Student: The target is archaemetzincin, a zinc metalloprotease from Pyrobaculum aerophilum, with this sequence: MRPRITVVAPSRIKPLEIPEFTTIWQFKDIDISHFLDLARGQCRADKVVEALSNGVKSPTVYVLDCDGYYPGLNFVFGLAVPVLKTAVVFTARLVGPRFEERLVKEITHEAGHLYGLAHCANPSCVMYFSNSLLDTDRKSPYFCPKCRENLARIL

The starting design is a 91-residue minibinder: MDKEKLKEKARKFAKDSENYEEVFYGLIRAYAEENGLDFEEVLEGKASKQLTYEEAEALYEVMQEFMKNLSPEEAKKLRSLLIEFIAMFWQ

The two are predicted to dock like this:
């Protein structure tokens, strides 16, 4: 059976098929103003996850309408903190005709981290670290055979 | 990797800490020493080793033990600092 995740997303987003997970969709319009670094115009990803992790008891991916960063990087598409069972995906840089494909890939990537998967060196694997939208658009929404094998050992 | 071995080392390095920063440095020193890494390079994000889920769990659990010895404000700072460190590995 596919592992389970919860996705909490803005109400404007329709439920999407996440091929690698059994997904429970919840909808909540979270006020991101508390997370903004005003000088950057961005949400600090580690602070977002820390704040949203309160009360989380099972793997949960939050989707937020913000542009995210982590110190030392100009931006991130998302971030997971597995010990908190909580991850975030930021939509601001995913916009355009491929939005839904990109969102599925980023949710899958962060959910893989929540189940203990590391980054993968295979640029076609969803666990490949994306430095750009090109990286995201080129990778598949699936775990490569090695990552799938690793996940099976974890489960 | 032996989660309990890392935890024992982390307790040893964090022992007698007087503030949240010393607890944090003890945790990172334990991680660095257990993996044969340079402490300063780990702190600066320059070490090439991936922090595993079991290692993150070990450090987080020891952090929780030491939070009890800190004021609520310092405990919050320690937790945030360790979360920031852990997050480095899972973008």
């Amino acid at each position: 059976m596919r592992p389970r995740i919860t996705v909490v997303a803005p109400s404007r987003i329709k439920p999407l098929e996440i091929p690698e997970f059994t997904t429970i969709w919840q909808f909540k319009d979270i006020d991101i103003s508390h997370f903004l670094d005003l000088a950057r115009g961005q949400c600090r990803a580690d602070k977002v996850v820390e704040a949203l992790s309160n009360g989380v008891k099972s793997p949960t991916v939050y989707v937020l309408d913000c542009d995210g960063y982590y110190p030392g990087l100009n931006f991130v598409f998302g971030l997971a903190v597995p010990v908190l069972k909580t991850a975030v995906v930021f939509t601001a840089r995913l916009v355009g005709p491929r939005f839904e494909e990109r969102l599925v890939k980023e949710i899958t990537h962060e959910a893989g981290h929540l189940y203990g998967l590391a980054h993968c060196a295979n640029p076609s694997c969803v666990m490949y670290f994306s430095n750009s939208l090109l990286d995201t658009d080129r990778k598949s929404p699936y775990f490569c055979p090695k990552c799938r094998e690793n996940l099976a050992r974890i489960l | 990797m032996d989660k309990e071995k890392l935890k024992e080392k982390a307790r040893k390095f964090a022992k007698d800490s007087e503030n949240y920063e010393e607890v944090f440095y003890g945790l990172i020193r334990a991680y660095a020493e257990e993996n044969g890494l340079d402490f300063e390079e780990v702190l600066e994000g320059k070490a090439s080793k991936q922090l595993t889920y079991e290692e993150a769990e070990a450090l987080y659990e020891v952090m929780q033990e030491f939070m009890k010895n800190l004021s609520p404000e310092e405990a919050k700072k320690l937790r945030s600092l360790l979360i920031e460190f852990i997050a480095m590995f899972w973008q």

Where on the target does it sit?

Tutor: It lies along a strand containing the target's Leu79, Ala80 and Val81. Beside that strand are the nonpolar Pro82, Val83 and Leu84, a charged area with Arg44, Asp46 and Glu50 near Tyr70, and a cluster of His109, His113 and His119. The binder reaches them with its fourth and fifth helices and its short tail. All structures and outcomes here, however believable, are computed rather than measured.

Student: What happens with Arg79Thr + Ser80His + Glu84Asn + Gln91Ser?

Tutor: Predicted affinity falls sharply. In the starting binder's fifth helix, Arg79 and Ser80 hold the target's Glu50 through a salt bridge and a hydrogen bond, while Glu84 pairs with the target's Arg44. The terminal Gln91 rests against the target's Val76, Leu79 and Phe129. With all four replaced, the binder cannot be placed reliably. Losing so many anchors may be the cause, but no single swap can be blamed.

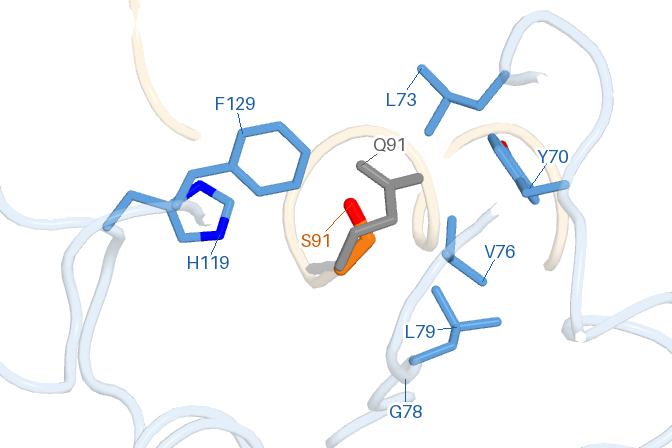
Gln91Ser is shown with the old side chain in gray, the new one in orange and target residues, including Val76, Leu79 and Phe129, in blue. Only one of the repeated predictions is pictured each time, with dashes for its possible hydrogen bonds; the text follows the consensus of the predictions, so the two can differ.

Student: How about Glu84Leu + Met88Gln, both in the fifth helix?

Tutor: That pair is expected to hurt. Leu84 lies against the target's Asp46, Tyr70 and Pro71 but has no charge with which to bridge to Arg44. Gln88 stays on the target's Tyr70, as methionine does, and adds a backbone hydrogen bond to it, while the binder's Ile83 loses the target's Val81. Leucine may be a poor match for such charged surroundings.

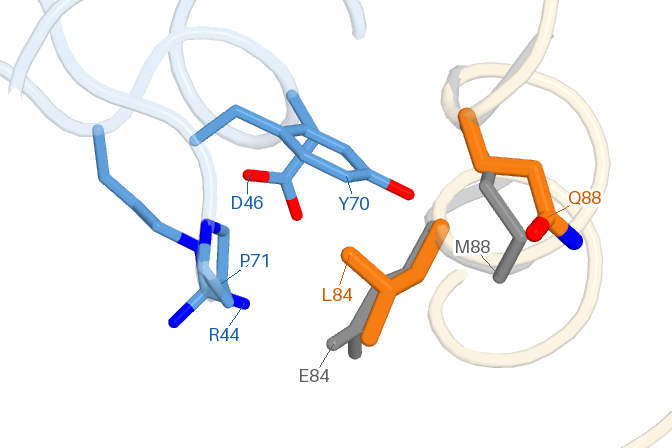
Glu84Leu + Met88Gln appears beside the target's Arg44, Asp46, Tyr70 and Pro71.

Student: And Tyr60Phe + Gln91Val?

Tutor: The calculation disfavors it, so the starting design remains the running best. Phe60, in the fourth helix, covers the target's Val83 and Leu84 just as tyrosine does. Val91 keeps glutamine's nonpolar neighbors and the backbone hydrogen bonds to the target's histidines. The contacts do not explain this loss.

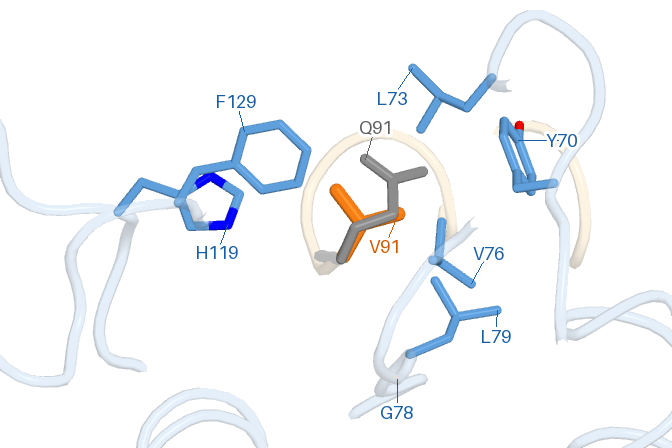
Gln91Val is drawn among the target's Val76, Leu79, His119 and Phe129.

Student: What does Met88Gln + Trp90Phe do?

Tutor: It is predicted to stabilize the complex and becomes the running best. In the tail, Phe90 keeps tryptophan's backbone pairing with the target's Ala80 and its fit against Ala80, Pro82 and His113. Gln88 still meets the target's Tyr70. The binder's Tyr53 trades the target's Val83 for Gly116, and Gln91 lets go of the target's Phe129. Perhaps the smaller ring sits more comfortably, though either swap could be responsible.

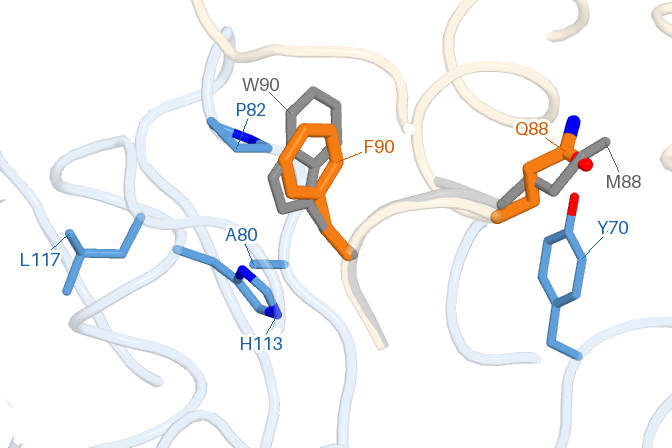
Met88Gln + Trp90Phe is shown with the target's Tyr70, Ala80, Pro82 and His113.

Student: Building on that, what about Gln50His + Phe90Thr?

Tutor: This candidate is predicted to be damaging. Gln50, in a binder loop, grazes the target's Ala118 and His119, whereas histidine finds no lasting partner. Thr90 keeps the ring's neighbors and even adds a hydrogen bond to the backbone of the target's Ala80. My inference is that this bond does not make up for the broad surface of an aromatic ring.

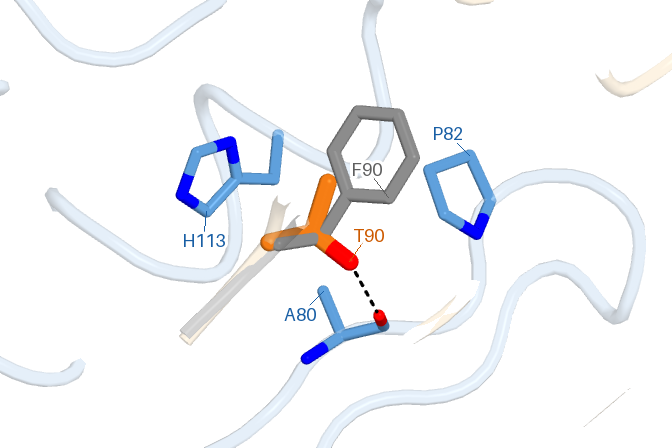
Phe90Thr appears next to the target's Ala80, Pro82 and His113.

Student: Suppose the pair is Ile86Tyr + Phe90Thr.

Tutor: Predicted affinity falls. Tyr86, in the fifth helix, leans on the target's Val83 more firmly than isoleucine does, and Thr90 makes its extra hydrogen bond again. Among other shifts, the binder's Ile83 and Gln91 lose Val81 and Leu79, respectively, on the target's strand. Threonine is common to both losses, which casts suspicion on it without isolating it.

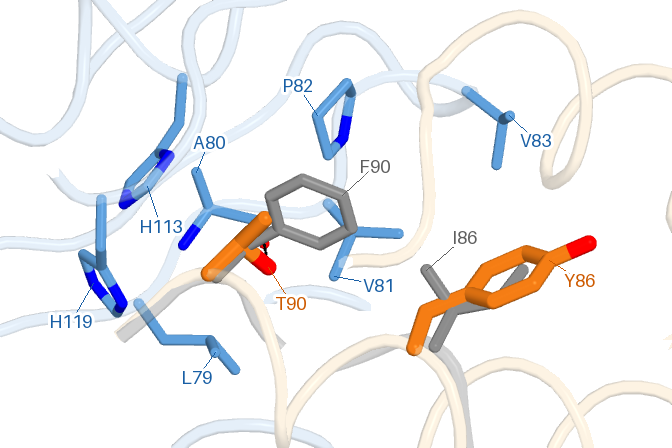
Ile86Tyr + Phe90Thr is drawn along the target's Leu79 to Val83, with His113 and His119.

Student: How does Glu84Arg + Gln88Lys fare?

Tutor: It is predicted to be tolerated, with about no change, so the running best stays. Arg84 gives up the salt bridge and puts a positive charge near the target's Arg44. However, it also removes a negative charge from beside the target's Asp46 and lies against Asp46, Tyr70 and Pro71. Lys88 keeps the contact with the target's Tyr70. With both signs of charge on the target here, the effects may cancel.

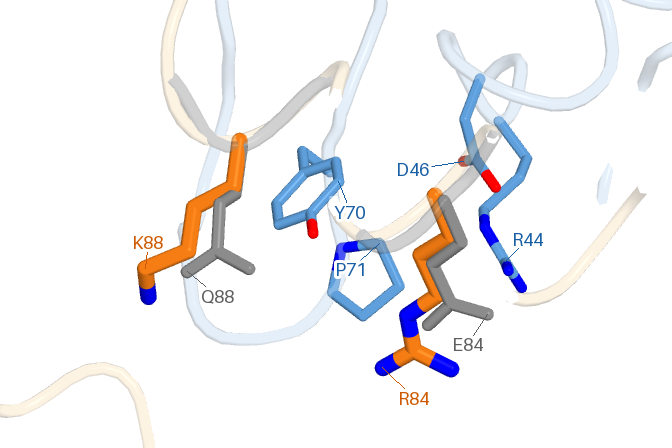
Glu84Arg + Gln88Lys is shown near the target's Arg44, Asp46, Tyr70 and Pro71.

Student: What comes of Ala87Trp + Gln91His?

Tutor: It is strongly disfavored by the calculation. Ala87, in the fifth helix, sits directly against the target's Leu79, which the binder's Gln91 also touches. No trustworthy arrangement emerges for the candidate, so there are no new contacts to read. Tryptophan plausibly needs far more room than alanine's methyl group occupies, although histidine may contribute too.

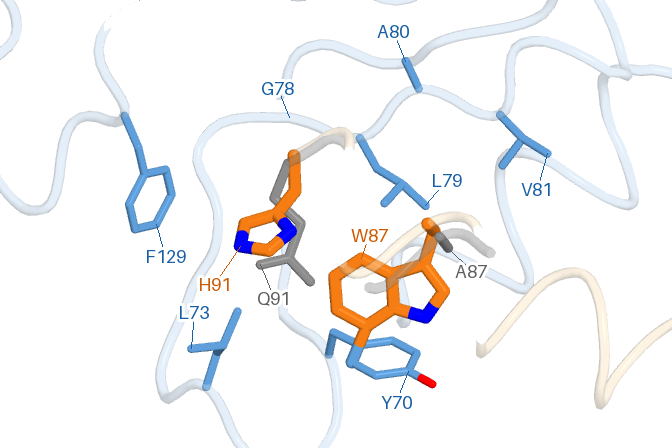
Ala87Trp + Gln91His appears with the target's Tyr70, Leu79, Val81 and Phe129.

Student: And Glu84Tyr + Phe90Ile?

Tutor: Those swaps are expected to hurt badly. Tyr84 touches the target's Arg44, Tyr70 and Pro71 but forms no salt bridge. Ile90 still reaches the target's Ala80, Pro82 and His113, yet its backbone pairing with Ala80 is gone. Other binder residues lose the target's Leu79, Val81 and Pro82, despite some new hydrogen bonds elsewhere. This suggests that the binder sits less well along the strand.

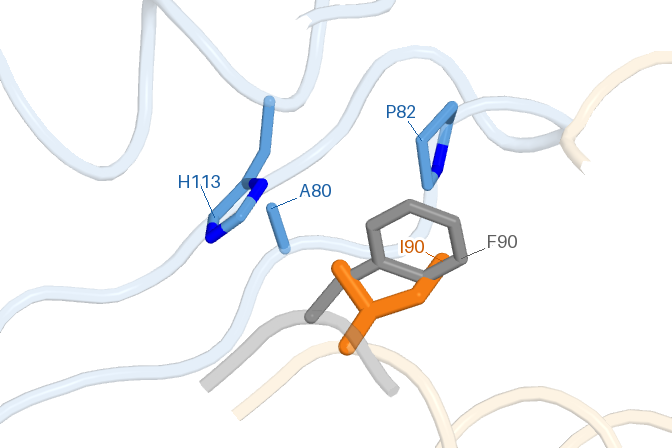
Phe90Ile is drawn against the target's Ala80, Pro82 and His113.

Student: What about Tyr53Leu + Phe89Tyr?

Tutor: Predicted affinity rises, and both swaps join the running best. Leu53, in the fourth helix, meets the target's Pro82 and Gly116 just as tyrosine does. Position 89, at the end of the fifth helix, only brushes the target's His113 and His119 with either ring. The binder's Gln91 regains the target's Phe129. A compact nonpolar side chain may suit the proline surface, but such similar contacts leave the gain largely unexplained.

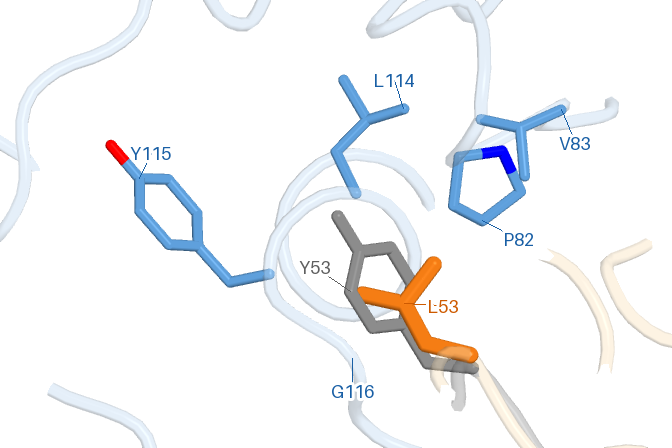
Tyr53Leu is shown by the target's Pro82, Val83 and Gly116.

Student: Where does Ala56Trp + Glu84Phe lead?

Tutor: It is predicted to destabilize the complex. For all its bulk, Trp56 in the fourth helix merely skims the target's Val83, as alanine does. Phe84 replaces the salt bridge with surface contact on the target's Arg44, Tyr70 and Pro71. The binder's Gln91 picks up the target's Leu73 and Val76, which apparently does not compensate. Again, an uncharged residue at 84 accompanies a loss.

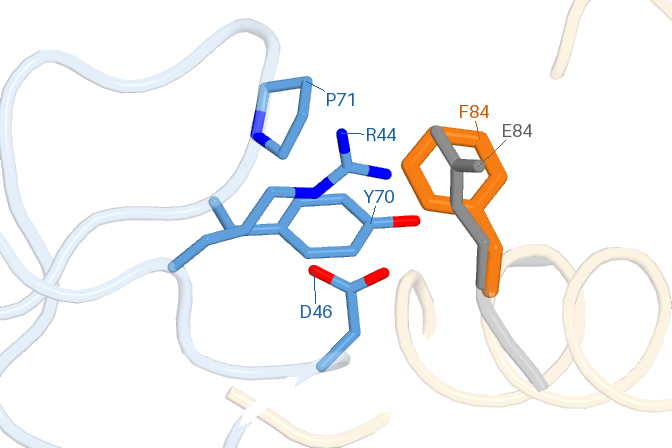
Glu84Phe appears among the target's Arg44, Asp46, Tyr70 and Pro71.

Student: How about Ala87Tyr + Phe90Ile?

Tutor: Predicted affinity falls steeply. In the running best, Ala87 nestles against the target's Leu79 and Phe90 pairs with the target's Ala80, but the candidate's position is too uncertain to describe. A ring at 87 may crowd the strand, as suspected for tryptophan. Ile90 also features in an earlier large loss, so either swap could matter.

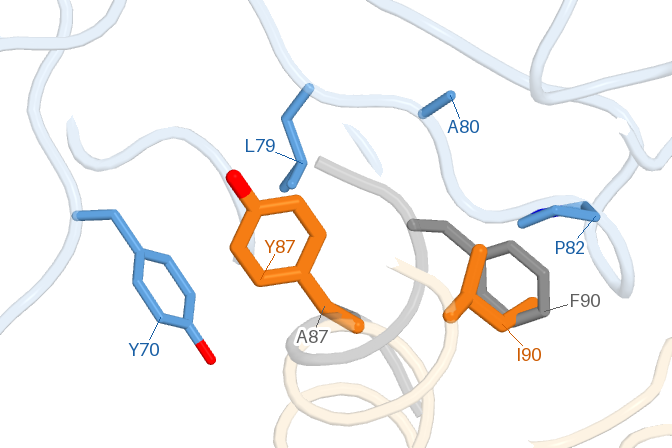
Ala87Tyr + Phe90Ile is shown with the old binder overlaid on the new pose, near the target's Tyr70, Leu79, Ala80 and Pro82.

Student: What is the verdict on Glu84Leu + Phe90Trp?

Tutor: It is predicted to be very damaging. Leu84 again exchanges the salt bridge for contact with the target's Asp46 and Pro71. Trp90 keeps the backbone bond to the target's Ala80 but no longer fits closely against that residue, and the binder's Leu53 loses the target's Gly116. This agrees with a preference for phenylalanine at 90, though the contacts hardly account for so large a drop.

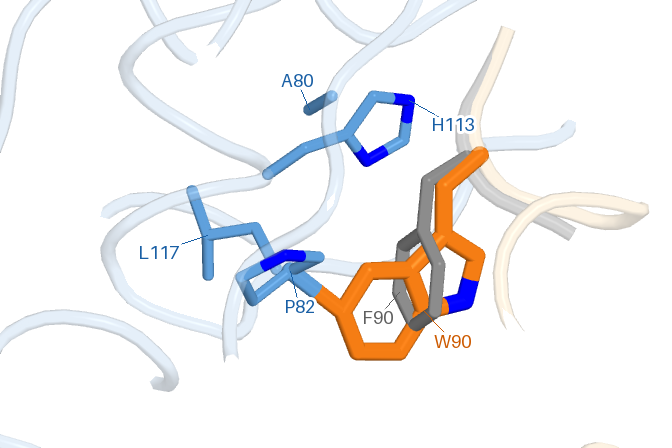
Phe90Trp is drawn with the target's Ala80, Pro82, His113 and Leu117.

Student: And Ser48Asp + Glu84Lys + Ile86Leu + Gln91Ile?

Tutor: This set is expected to help slightly, and it becomes the running best. Ile91 retains the backbone hydrogen bonds to the target's His109 and His119, and adds the target's Tyr70 and Val76 to its neighbors Leu79 and Phe129. Lys84 behaves like arginine, lying along the target's Asp46, Tyr70 and Pro71 with its charge near Arg44. Leu86 has less contact with the target's Val83, and loop position 48 has no regular partner before or after. The wider nonpolar contact at 91 may help, but it is not isolated, and valine there is part of a losing candidate.

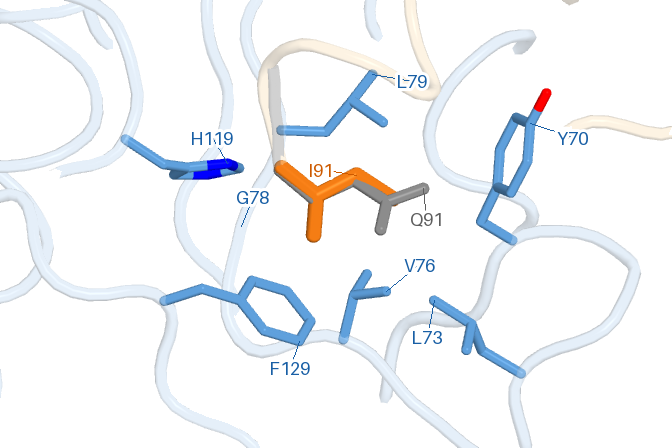
Gln91Ile appears among the target's Tyr70, Val76, Leu79 and Phe129.

Student: What does Ile83Lys + Leu86Gln do?

Tutor: The calculation disfavors it heavily. Ile83, in the fifth helix, fits against the target's Glu50, Val81 and Leu84, while Leu86 lightly touches the target's Val83. With both made polar, no dependable complex is predicted. Lysine might seem a partner for Glu50, but burying its charge beside valine and leucine is probably costly.

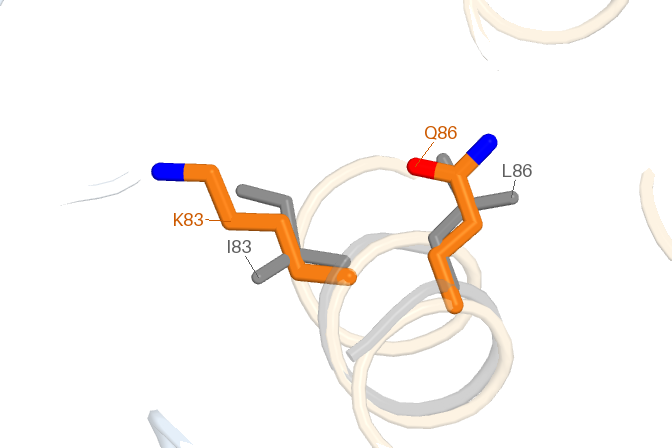
Ile83Lys + Leu86Gln is shown with the old binder overlaid on the new pose and no target residues drawn.

Student: Which design comes out best overall?

Tutor: The one carrying Ser48Asp + Tyr53Leu + Glu84Lys + Ile86Leu + Met88Gln + Phe89Tyr + Trp90Phe + Gln91Ile. Its interface is modelled with confidence, and it is predicted to bind far better than the start. Its sequence is: MDKEKLKEKARKFAKDSENYEEVFYGLIRAYAEENGLDFEEVLEGKADKQLTLEEAEALYEVMQEFMKNLSPEEAKKLRSLLIKFLAQYFI

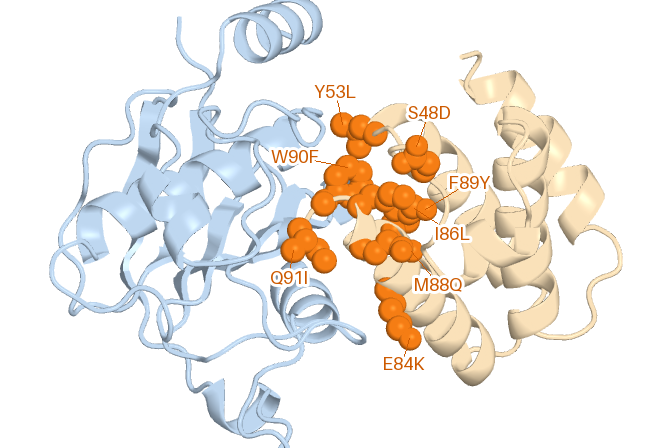
The whole final complex has the target in pale blue, the binder in pale orange and the side chains that differ from the start as orange spheres.

Student: So what does this target want from a binder?

Tutor: The predictions favor a tail whose backbone bonds to the target's Ala80, His109 and His119. They prefer phenylalanine at binder position 90, against the target's Pro82 and His113, and accept isoleucine at 91. On the helices they favor a small Ala87 over the target's Leu79, with Leu53, Tyr60 and Ile83 covering the target's nonpolar stretch from Val81 to Leu84. Around this core, the best design keeps Arg79 and Ser80 on the target's Glu50 and Gln88 on the target's Tyr70, and a long charged side chain of either sign appears to suit position 84.

The predictions argue against bulky rings at 87, a charge at 83, uncharged replacements at 84, and threonine, isoleucine or a return to tryptophan at 90. Since every candidate combines swaps, each of these preferences is an inference from the overall pattern.